# A Nanobody at the Helix and Strand of XisI

The target was the XisI protein from Chloroflexota, possibly a single domain of it, and the binder was a nanobody of 113 residues.

Target sequence: MDRVKQYQKILEHTLLRYAEYTPSHGNIEMYPIFDESRGHYLLLGIGWDRNGRVHSTLLHCRLQNGKVWLEQENTDTNVAEELVAAGIAKEDIVLGFYRPERRALTEFAVA

Starting nanobody: QVQLQESGGGLVQAGGSLRLSCAASGNIDRIAYMGWYRQAPGKEREFVAAITRKGYAIYADSVKGRFTISRDNAKNTVYLQMNSLKPEDTAVYYCASFFGEYWGQGTQVTVSS

In silico complex, binder last:
């Protein structure tokens, strides 16, 4: 199986699970957006709350050069460990929300 | 606890169509994200299509444009409309719930040339 295709499906399944597990609240909806050709996989919360406009990213993953970049993670869970359990190698995961020197302190890839 | 029952399999000529159904019962939270896998003899089980309760669907590349997944939430039933069938689509098709790893018993689809 093509590793890039395998990783792509893992990302899509993961984000769809979060979209269903994190149900819409009142005036906020969760939207999965997948651009497979450019390698971007987003889960957006869009709507309104008492403070005004809500437009925020719950998860943003990027698939580039055979590696998965976690660019944004606004969950209470460890998404990187979920991706490993689903079959993405640790050396193929980059915690993009950390500076490179912080990534070197983890078991995941620096780049 | 979830129970999944597939139906709609059979023998069909290449280029033909079939519609598979999967009736789900049990824990409603466990059937929010459902879909289909298939397994040909001597091969690993492979993903076909999945759909959320809100209707967002994803497909394996091999079936995009030919298969359409849908669901009727009132009946807790998921459908797979398979068009333009090819001999390589021959497999046992399994309904699955992606929360909690529930599987149906499978339904055979055989596509003759």
């Amino acid at each position: 199986m093509d590793r890039v295709k395998q990783y792509q499906k893992i990302l899509e399944h993961t984000l769809l699970r979060y979209a269903e597990y994190t149900p819409s609240h009142g005036n906020i909806e969760m939207y999965p957006i997948f651009d497979e050709s450019r390698g971007h996989y987003l889960l957006l919360g869009i709507g309104w709350d008492r403070n005004g406009r809500v437009h925020s990213t719950l998860l943003h993953c990027r698939l580039q050069n055979g590696k998965v970049w976690l660019e944004q993670e606004n969950t209470d869970t460890n998404v990187a460990e979920e991706l490993v359990a689903a079959g993405i190698a640790k050396e193929d995961i980059v915690l993009g929300f950390y500076r490179p020197e912080r990534r070197a302190l983890t078991e995941f890839a620096v780049a | 606890q979830v129970q999944l029952q597939e139906s709609g399999g059979g023998l069909v000529q290449a280029g033909g169509s079939l519609r598979l159904s999967c009736a789900a019962s049990g824990n409603i939270d466990r059937i929010a994200y459902m879909g289909w896998y298939r397994q040909a003899p001597g091969k690993e089980r492979e993903f076909v299509a999945a759909i959320t309760r809100k209707g967002y669907a994803i497909y394996a590349d091999s079936v995009k444009g030919r298969f359409t997944i849908s669901r009727d939430n009132a009946k807790n039933t998921v459908y797979l409309q398979m068009n333009s069938l090819k001999p390589e689509d021959t497999a046992v098709y399994y309904c699955a719930s992606f929360f909690g790893e529930y599987w149906g018993q499978g339904t055979q689809v055989t596509v003759s040339s």

The site on XisI combined a helix with a neighbouring strand. The helix offered Leu16 amid polar and charged residues, including Lys9, Glu12, His13, Arg17 and Glu20, while the strand added the nonpolar surfaces of Pro32 and Phe34. Binding was never measured; every structure and outcome here was a computational prediction.

A script made each mutant from the best design so far, called the baseline. All mutations were in the nanobody, which is numbered sequentially rather than by an antibody scheme.

## CDR2 between helix and strand

The first mutant combined T52I and Y56W. The nanobody's Thr52 had rested on target Leu16 and Glu20, hydrogen bonding to the latter, and its Tyr56 had lain against target Pro32. Against the baseline, this mutant won on predicted affinity, and both mutations were carried forward.

Ile52 gave up the hydrogen bond but added target Ala19 to its contacts, and Trp56 spanned target Tyr31 and Pro32. Nearby, the binder's Ala32 met target Glu20, while its Arg53 and Lys54 gained hydrogen bonds to target Glu20 and Ala19, respectively. Broader nonpolar contact probably helped, though neither mutation could be credited alone.

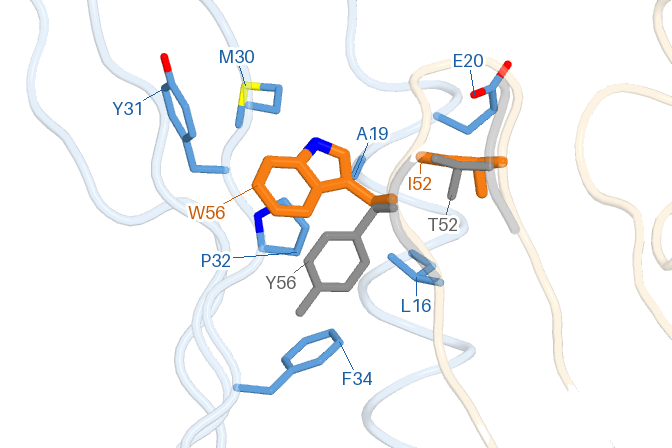
T52I and Y56W, with old side chains in gray, new ones in orange, and target residues including Leu16, Ala19, Glu20, Tyr31 and Pro32 in blue. Dashes in these pictures mark polar contacts in a single prediction; a bond that most other predictions lack is treated as absent in the text.

## CDR1 at the end of the helix

D29F, I31T and A32G came next. In the binder, Asp29 had grazed target Tyr21, Ile31 had lacked a steady partner, and Ala32 had leaned on target Glu20. The bottom line was much poorer predicted binding, and the baseline stood. The model could not place the mutant reliably, leaving no contacts to explain the loss.

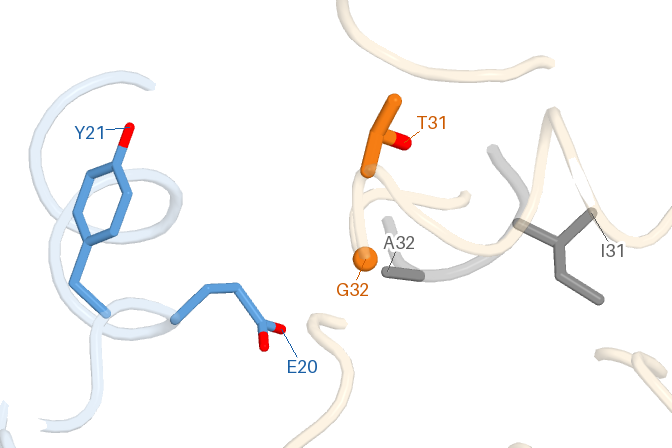
A32G and I31T near target Glu20 and Tyr21.

## The loops around target Leu16 and Arg17

I52T restored the original threonine and was paired with A57P. The binder's Ile52 had covered target Leu16, Ala19 and Glu20, whereas its Ala57 had only brushed Leu16. The predicted effect was far weaker binding, and the pair was dropped. No dependable complex emerged. Threonine offered less nonpolar surface, and proline, which restricts the backbone and lacks an amide hydrogen, may have distorted CDR2.

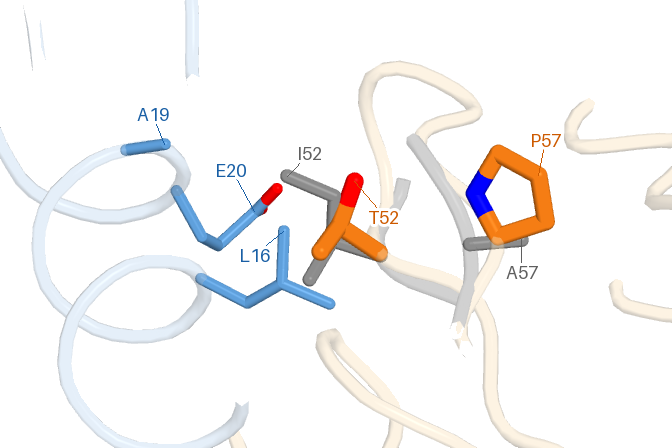
I52T and A57P overlaid on the baseline pose, with target Leu16, Ala19 and Glu20.

Another mutant joined I52L to F99Y. These replaced the same isoleucine and a CDR3 phenylalanine that had lain against target Arg17 and Tyr21. The takeaway was that modelled binding deteriorated sharply, so neither was kept. The mutant's position was uncertain. Leucine's different branching or the cost of burying tyrosine's hydroxyl could have been responsible.

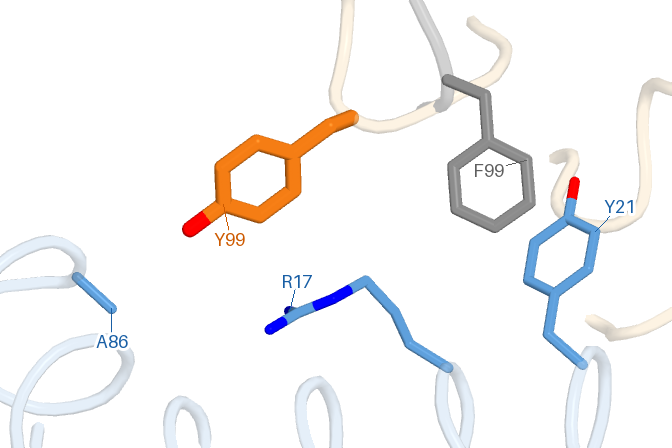
F99Y overlaid on the baseline pose, with target Arg17, Tyr21 and Ala86.

I52V, K54R and I58Y all fell in CDR2. Besides Ile52 on the helix, they altered Lys54, which had touched target Glu20 and bonded to the backbone of target Ala19, and Ile58, which had sat among target Glu12, His13, Leu16 and Phe34. According to the model, the set likely diminished binding greatly, and it was discarded. With no trustworthy pose, one could only infer that valine left a gap or that tyrosine crowded its neighbours.

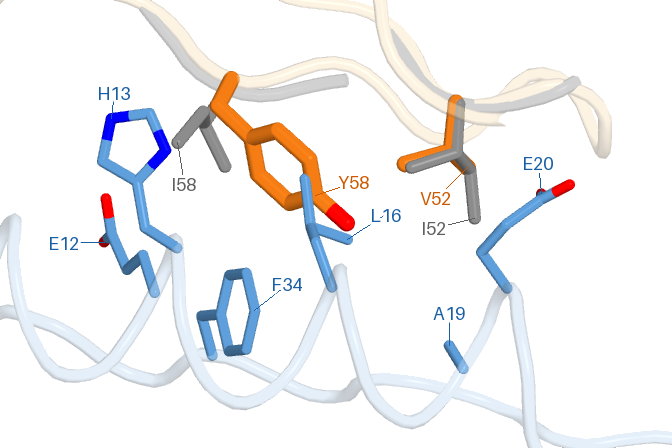
I58Y and I52V overlaid on the baseline pose, with target Glu12, His13, Leu16, Ala19, Glu20 and Phe34.

Y33V, R53T and I58L followed. The binder's Tyr33 had hydrogen bonded to target His13 and lain over Leu16 and Arg17. Its Arg53 had held target Glu20 by a salt bridge and a backbone hydrogen bond, and its Ile58 had bridged helix and strand. Against the baseline, the mutant lost heavily on predicted affinity and was set aside. It found no convincing placement, plausibly because valine could not supply tyrosine's hydrogen bond, nor threonine arginine's charge.

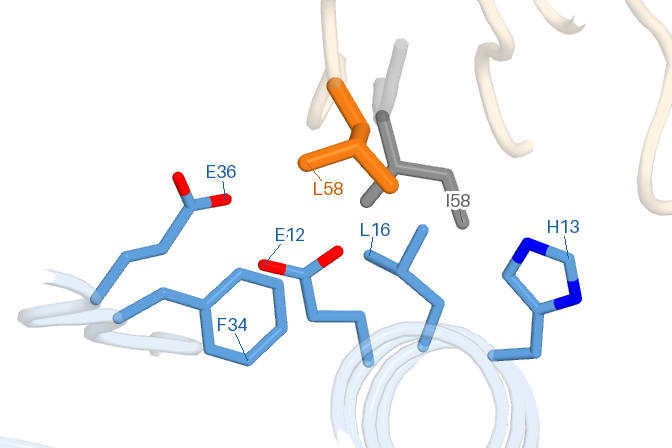
I58L among target Glu12, His13, Leu16, Phe34 and Glu36.

I52M and K54H changed two residues that had both contacted target Ala19 and Glu20. On balance, predicted binding was about the same, and the baseline was retained. The nanobody, however, adopted a different pose. Its Met52 lay on target Pro32, while its His54 met target Glu29 and Tyr31 and hydrogen bonded to the backbone of Met30. Contacts along the strand apparently compensated for those surrendered on the helix.

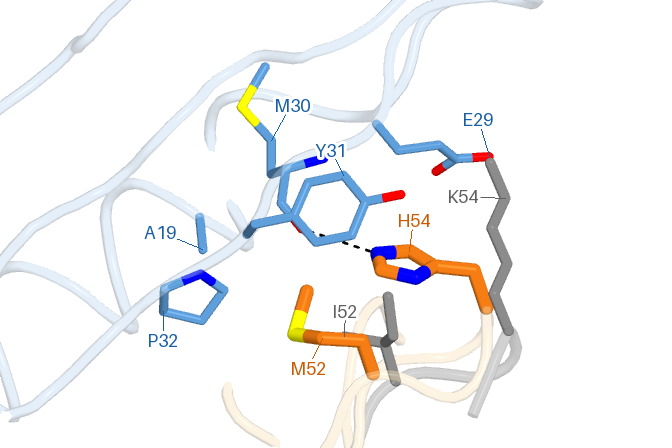
K54H and I52M, with the baseline binder overlaid on the mutant's pose, beside target Ala19, Glu29, Met30, Tyr31 and Pro32.

A57T was then combined with F98Y and F99D. In the binder, Ala57 had skimmed target Leu16, Phe98 had rested on target His13, and Phe99 had covered target Arg17 and Tyr21. The expected effect was much weaker binding, and the baseline was unchanged. No reliable pose was found. Although aspartate can pair with arginine, losing the aromatic surface at position 99 may have cost more than any such attraction repaid.

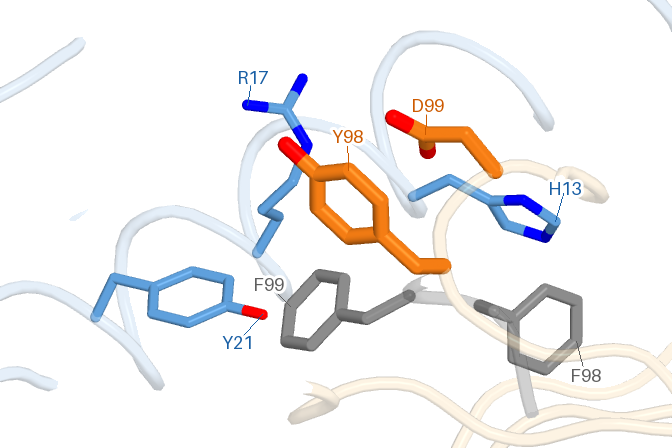
F98Y and F99D with target His13, Arg17 and Tyr21.

## CDR1 and target Tyr21

The next mutant carried D29F, R30Y and A32G. The binder's Asp29 had scarcely reached target Tyr21, its Arg30 had made no lasting contact, and its Ala32 had pressed on target Glu20. Here the takeaway was that computed binding improved, and this mutant became the baseline.

Phe29 now lay against target Tyr21, Tyr30 had no steady partner, and Gly32 only grazed target Glu20. The binder's Lys54 exchanged contacts with target Ala19 and Glu20 for a salt bridge to target Glu29. The pairing of aromatic rings was a plausible benefit, yet D29F and A32G had fared badly alongside I31T, so their value seemed to depend on the rest of the loop.

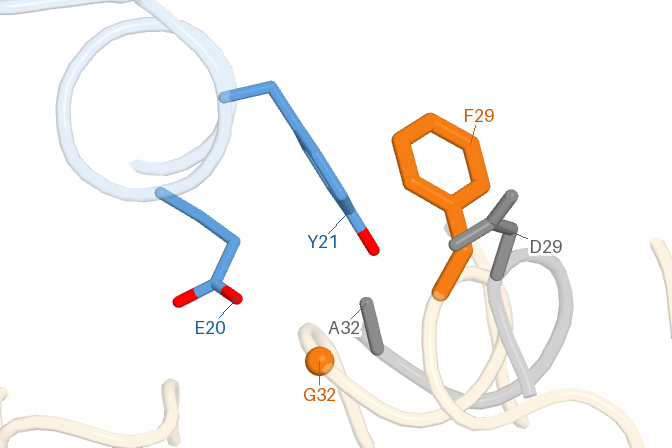
A32G and D29F with target Glu20 and Tyr21.

I31T and A57T altered two residues that had no steady contact with the target in this baseline. From what the model showed, the pair likely enhanced binding, and both were carried forward.

Thr31 just reached target Tyr21, and Thr57 remained without a partner. Elsewhere, the binder's Gly32 gained a backbone hydrogen bond to target Tyr21, its Tyr33 shifted its packing from target Leu16 to His13, and its Phe47 reached target Lys9. The salt bridge to target Glu29 disappeared. The benefit was probably indirect, perhaps through loop shape. All three mutations of the rejected second mutant were now in the baseline, accompanied by R30Y and A57T.

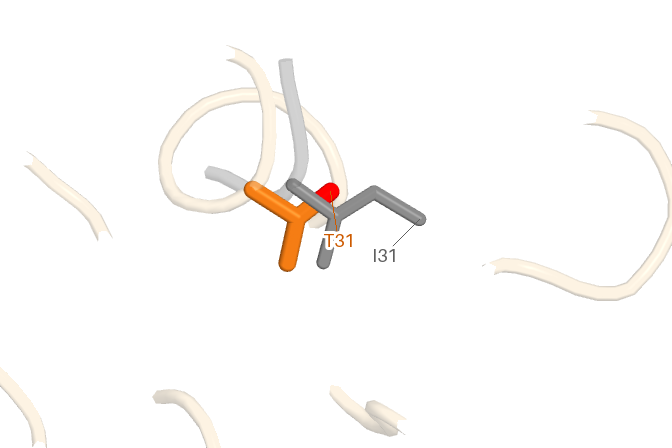
I31T, with no target residue close enough to be drawn.

## Along the helix from target Lys9 to Tyr21

A50V and I58T addressed the middle of the helix. The binder's Ala50 had lightly touched target His13, and its Ile58 had nestled among target Glu12, His13, Leu16 and Phe34. Against the baseline, the mutant lost by a wide margin on predicted affinity and was rejected.

Val50 settled against target His13. Thr58 hydrogen bonded to target Lys9 and Glu12 but no longer reached His13 or Phe34, and the binder's Lys54 lost its hold on target Ala19 and Glu20. New hydrogen bonds, which must compete with water, apparently did not repay the lost contacts.

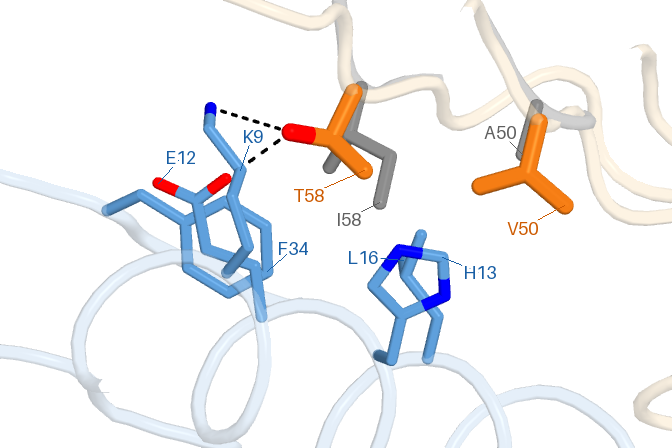
I58T and A50V with target Lys9, Glu12, His13, Leu16 and Phe34.

R53Y, Y59H and F98M were tried together. The binder's Arg53 had paired with target Glu20, its Tyr59 had made a backbone hydrogen bond to target Lys9, and its Phe98 by now lay on target Tyr21. The bottom line was far poorer modelled binding, and none was kept. The complex was poorly defined, but removal of the salt bridge at position 53 was one plausible cause.

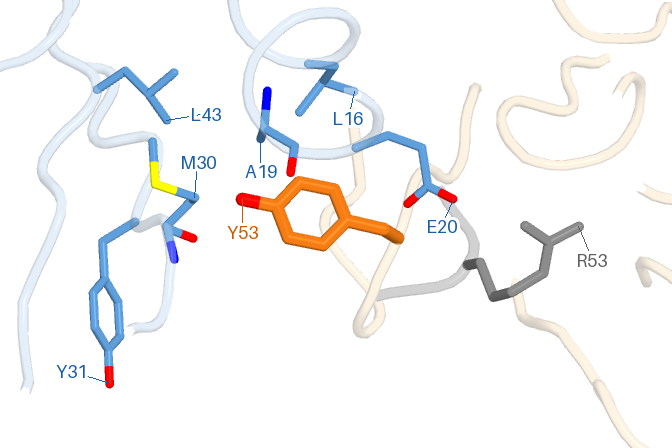
R53Y overlaid on the baseline pose, with target residues including Leu16, Ala19, Glu20 and Tyr31.

G32N, R53H and I58S replaced the glycine bonded to target Tyr21, the arginine paired with target Glu20, and the isoleucine beside target Leu16 and Phe34. The likely effect, as computed, was much weaker binding, so the baseline remained. The model settled on no clear arrangement. Small, polar serine and mostly uncharged histidine seemed poor substitutes for nonpolar bulk and a positive charge.

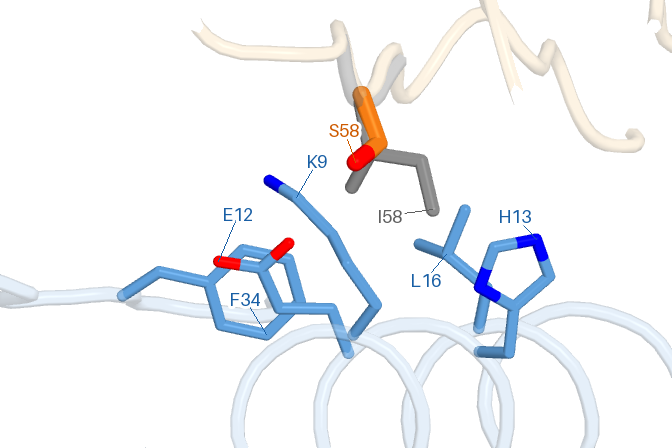
I58S overlaid on the baseline pose, with target Lys9, Glu12, His13, Leu16 and Phe34.

I52V and Y59H changed the residue covering target Leu16, Ala19 and Glu20 and the one bonded to target Lys9. The takeaway was a steep deterioration in predicted binding, and both were dropped. No credible pose resulted. Valine may have been too short, but each mutation had appeared in another losing mutant and neither was tested alone.

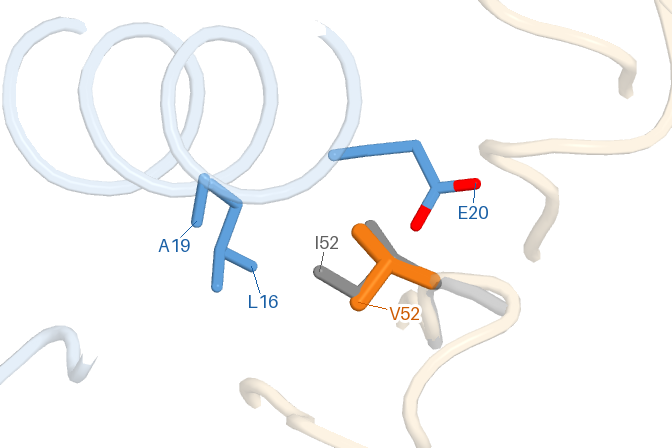
I52V with target Leu16, Ala19 and Glu20.

F29Y, Y59I and F99D touched all three loops. The binder's Phe29 had engaged target Tyr21 through packing and a backbone hydrogen bond, its Tyr59 had bonded to target Lys9, and its Phe99 had covered target Arg17 and Tyr21. By the model's account, the set likely diminished binding severely, and it was not adopted. Placement was again uncertain, although the loss was consistent with a preference for nonpolar surface at position 99.

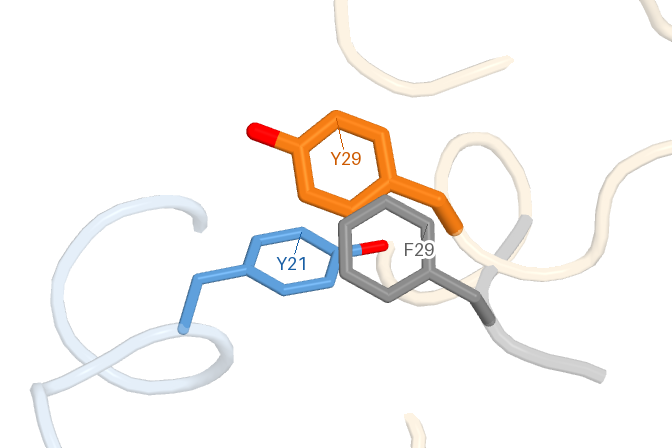
F29Y beside target Tyr21.

I58V and F99I put smaller hydrophobic residues in place of the isoleucine among target Glu12, His13, Leu16 and Phe34 and the phenylalanine on target Arg17 and Tyr21. Against the baseline, this mutant lost on predicted affinity, plainly but less drastically, and was not kept.

Ile99 preserved its predecessor's partners, whereas Val58 retained only target Glu12 and Leu16. The binder's Phe47 left target Lys9, its Phe98 moved from target Tyr21 to His13, and its Tyr33 regained target Leu16 and Arg17. Valine missed the same residues as the similarly sized threonine had, suggesting that reach mattered at position 58.

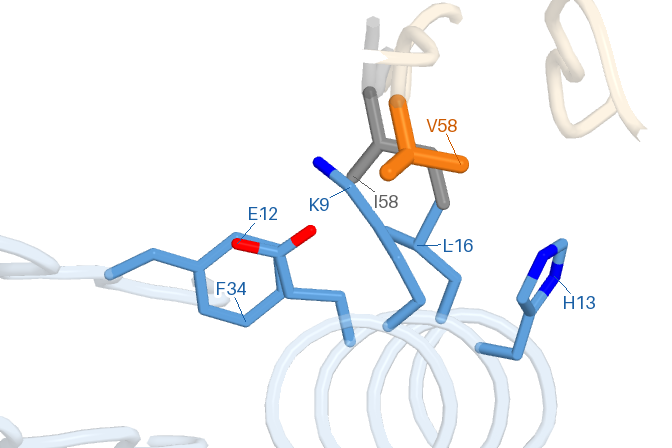
I58V with target Lys9, Glu12, His13, Leu16 and Phe34.

## The interface as a whole

The best design was the tenth mutant, carrying D29F, R30Y, I31T, A32G, T52I, Y56W and A57T. Its predicted binding was far better than that of the starting nanobody, although the interface was modelled with only moderate confidence.

Final nanobody: QVQLQESGGGLVQAGGSLRLSCAASGNIFYTGYMGWYRQAPGKEREFVAAIIRKGWTIYADSVKGRFTISRDNAKNTVYLQMNSLKPEDTAVYYCASFFGEYWGQGTQVTVSS

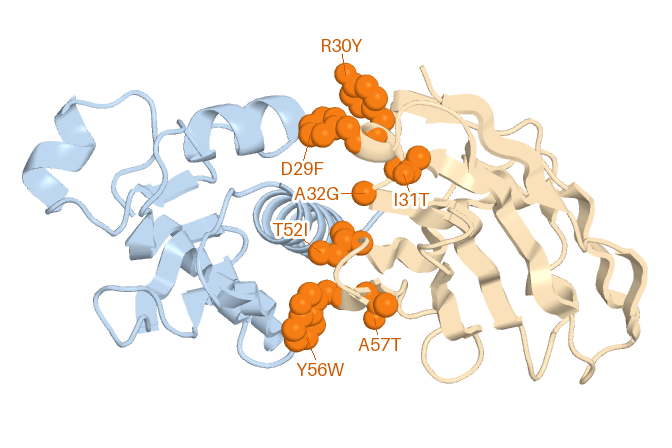
The final complex, with the target in pale blue, the binder in pale orange, and side chains that differ from the start as orange spheres.

The predictions favored a nonpolar centre in CDR2, with Ile52 and Ile58 sharing target Leu16 and a broad ring, Trp56, over target Tyr31 and Pro32. At the end of the helix, they favored the binder's aromatic Phe29, Phe98 and Phe99 around target Tyr21, supported by a backbone hydrogen bond from Gly32. The preferred design also kept polar links from its Tyr33 to target His13, Arg53 to target Glu20, Lys54 to target Ala19 and Tyr59 to target Lys9. Its framework residues Asp61 and Lys64 formed salt bridges with target Lys5 and Glu36 but were never varied.

The predictions disfavored mutants that shortened or rebranched the binder's Ile52, replaced Ile58 or Tyr59, removed the charge of Arg53, or exchanged the CDR3 phenylalanines. Because mutations always came in groups, and some fared differently in new company, these preferences remained inferences. Taken together, they pointed to closely fitted hydrophobic side chains at the centre, aromatic rings around target Tyr21, and complementary charges at the rim.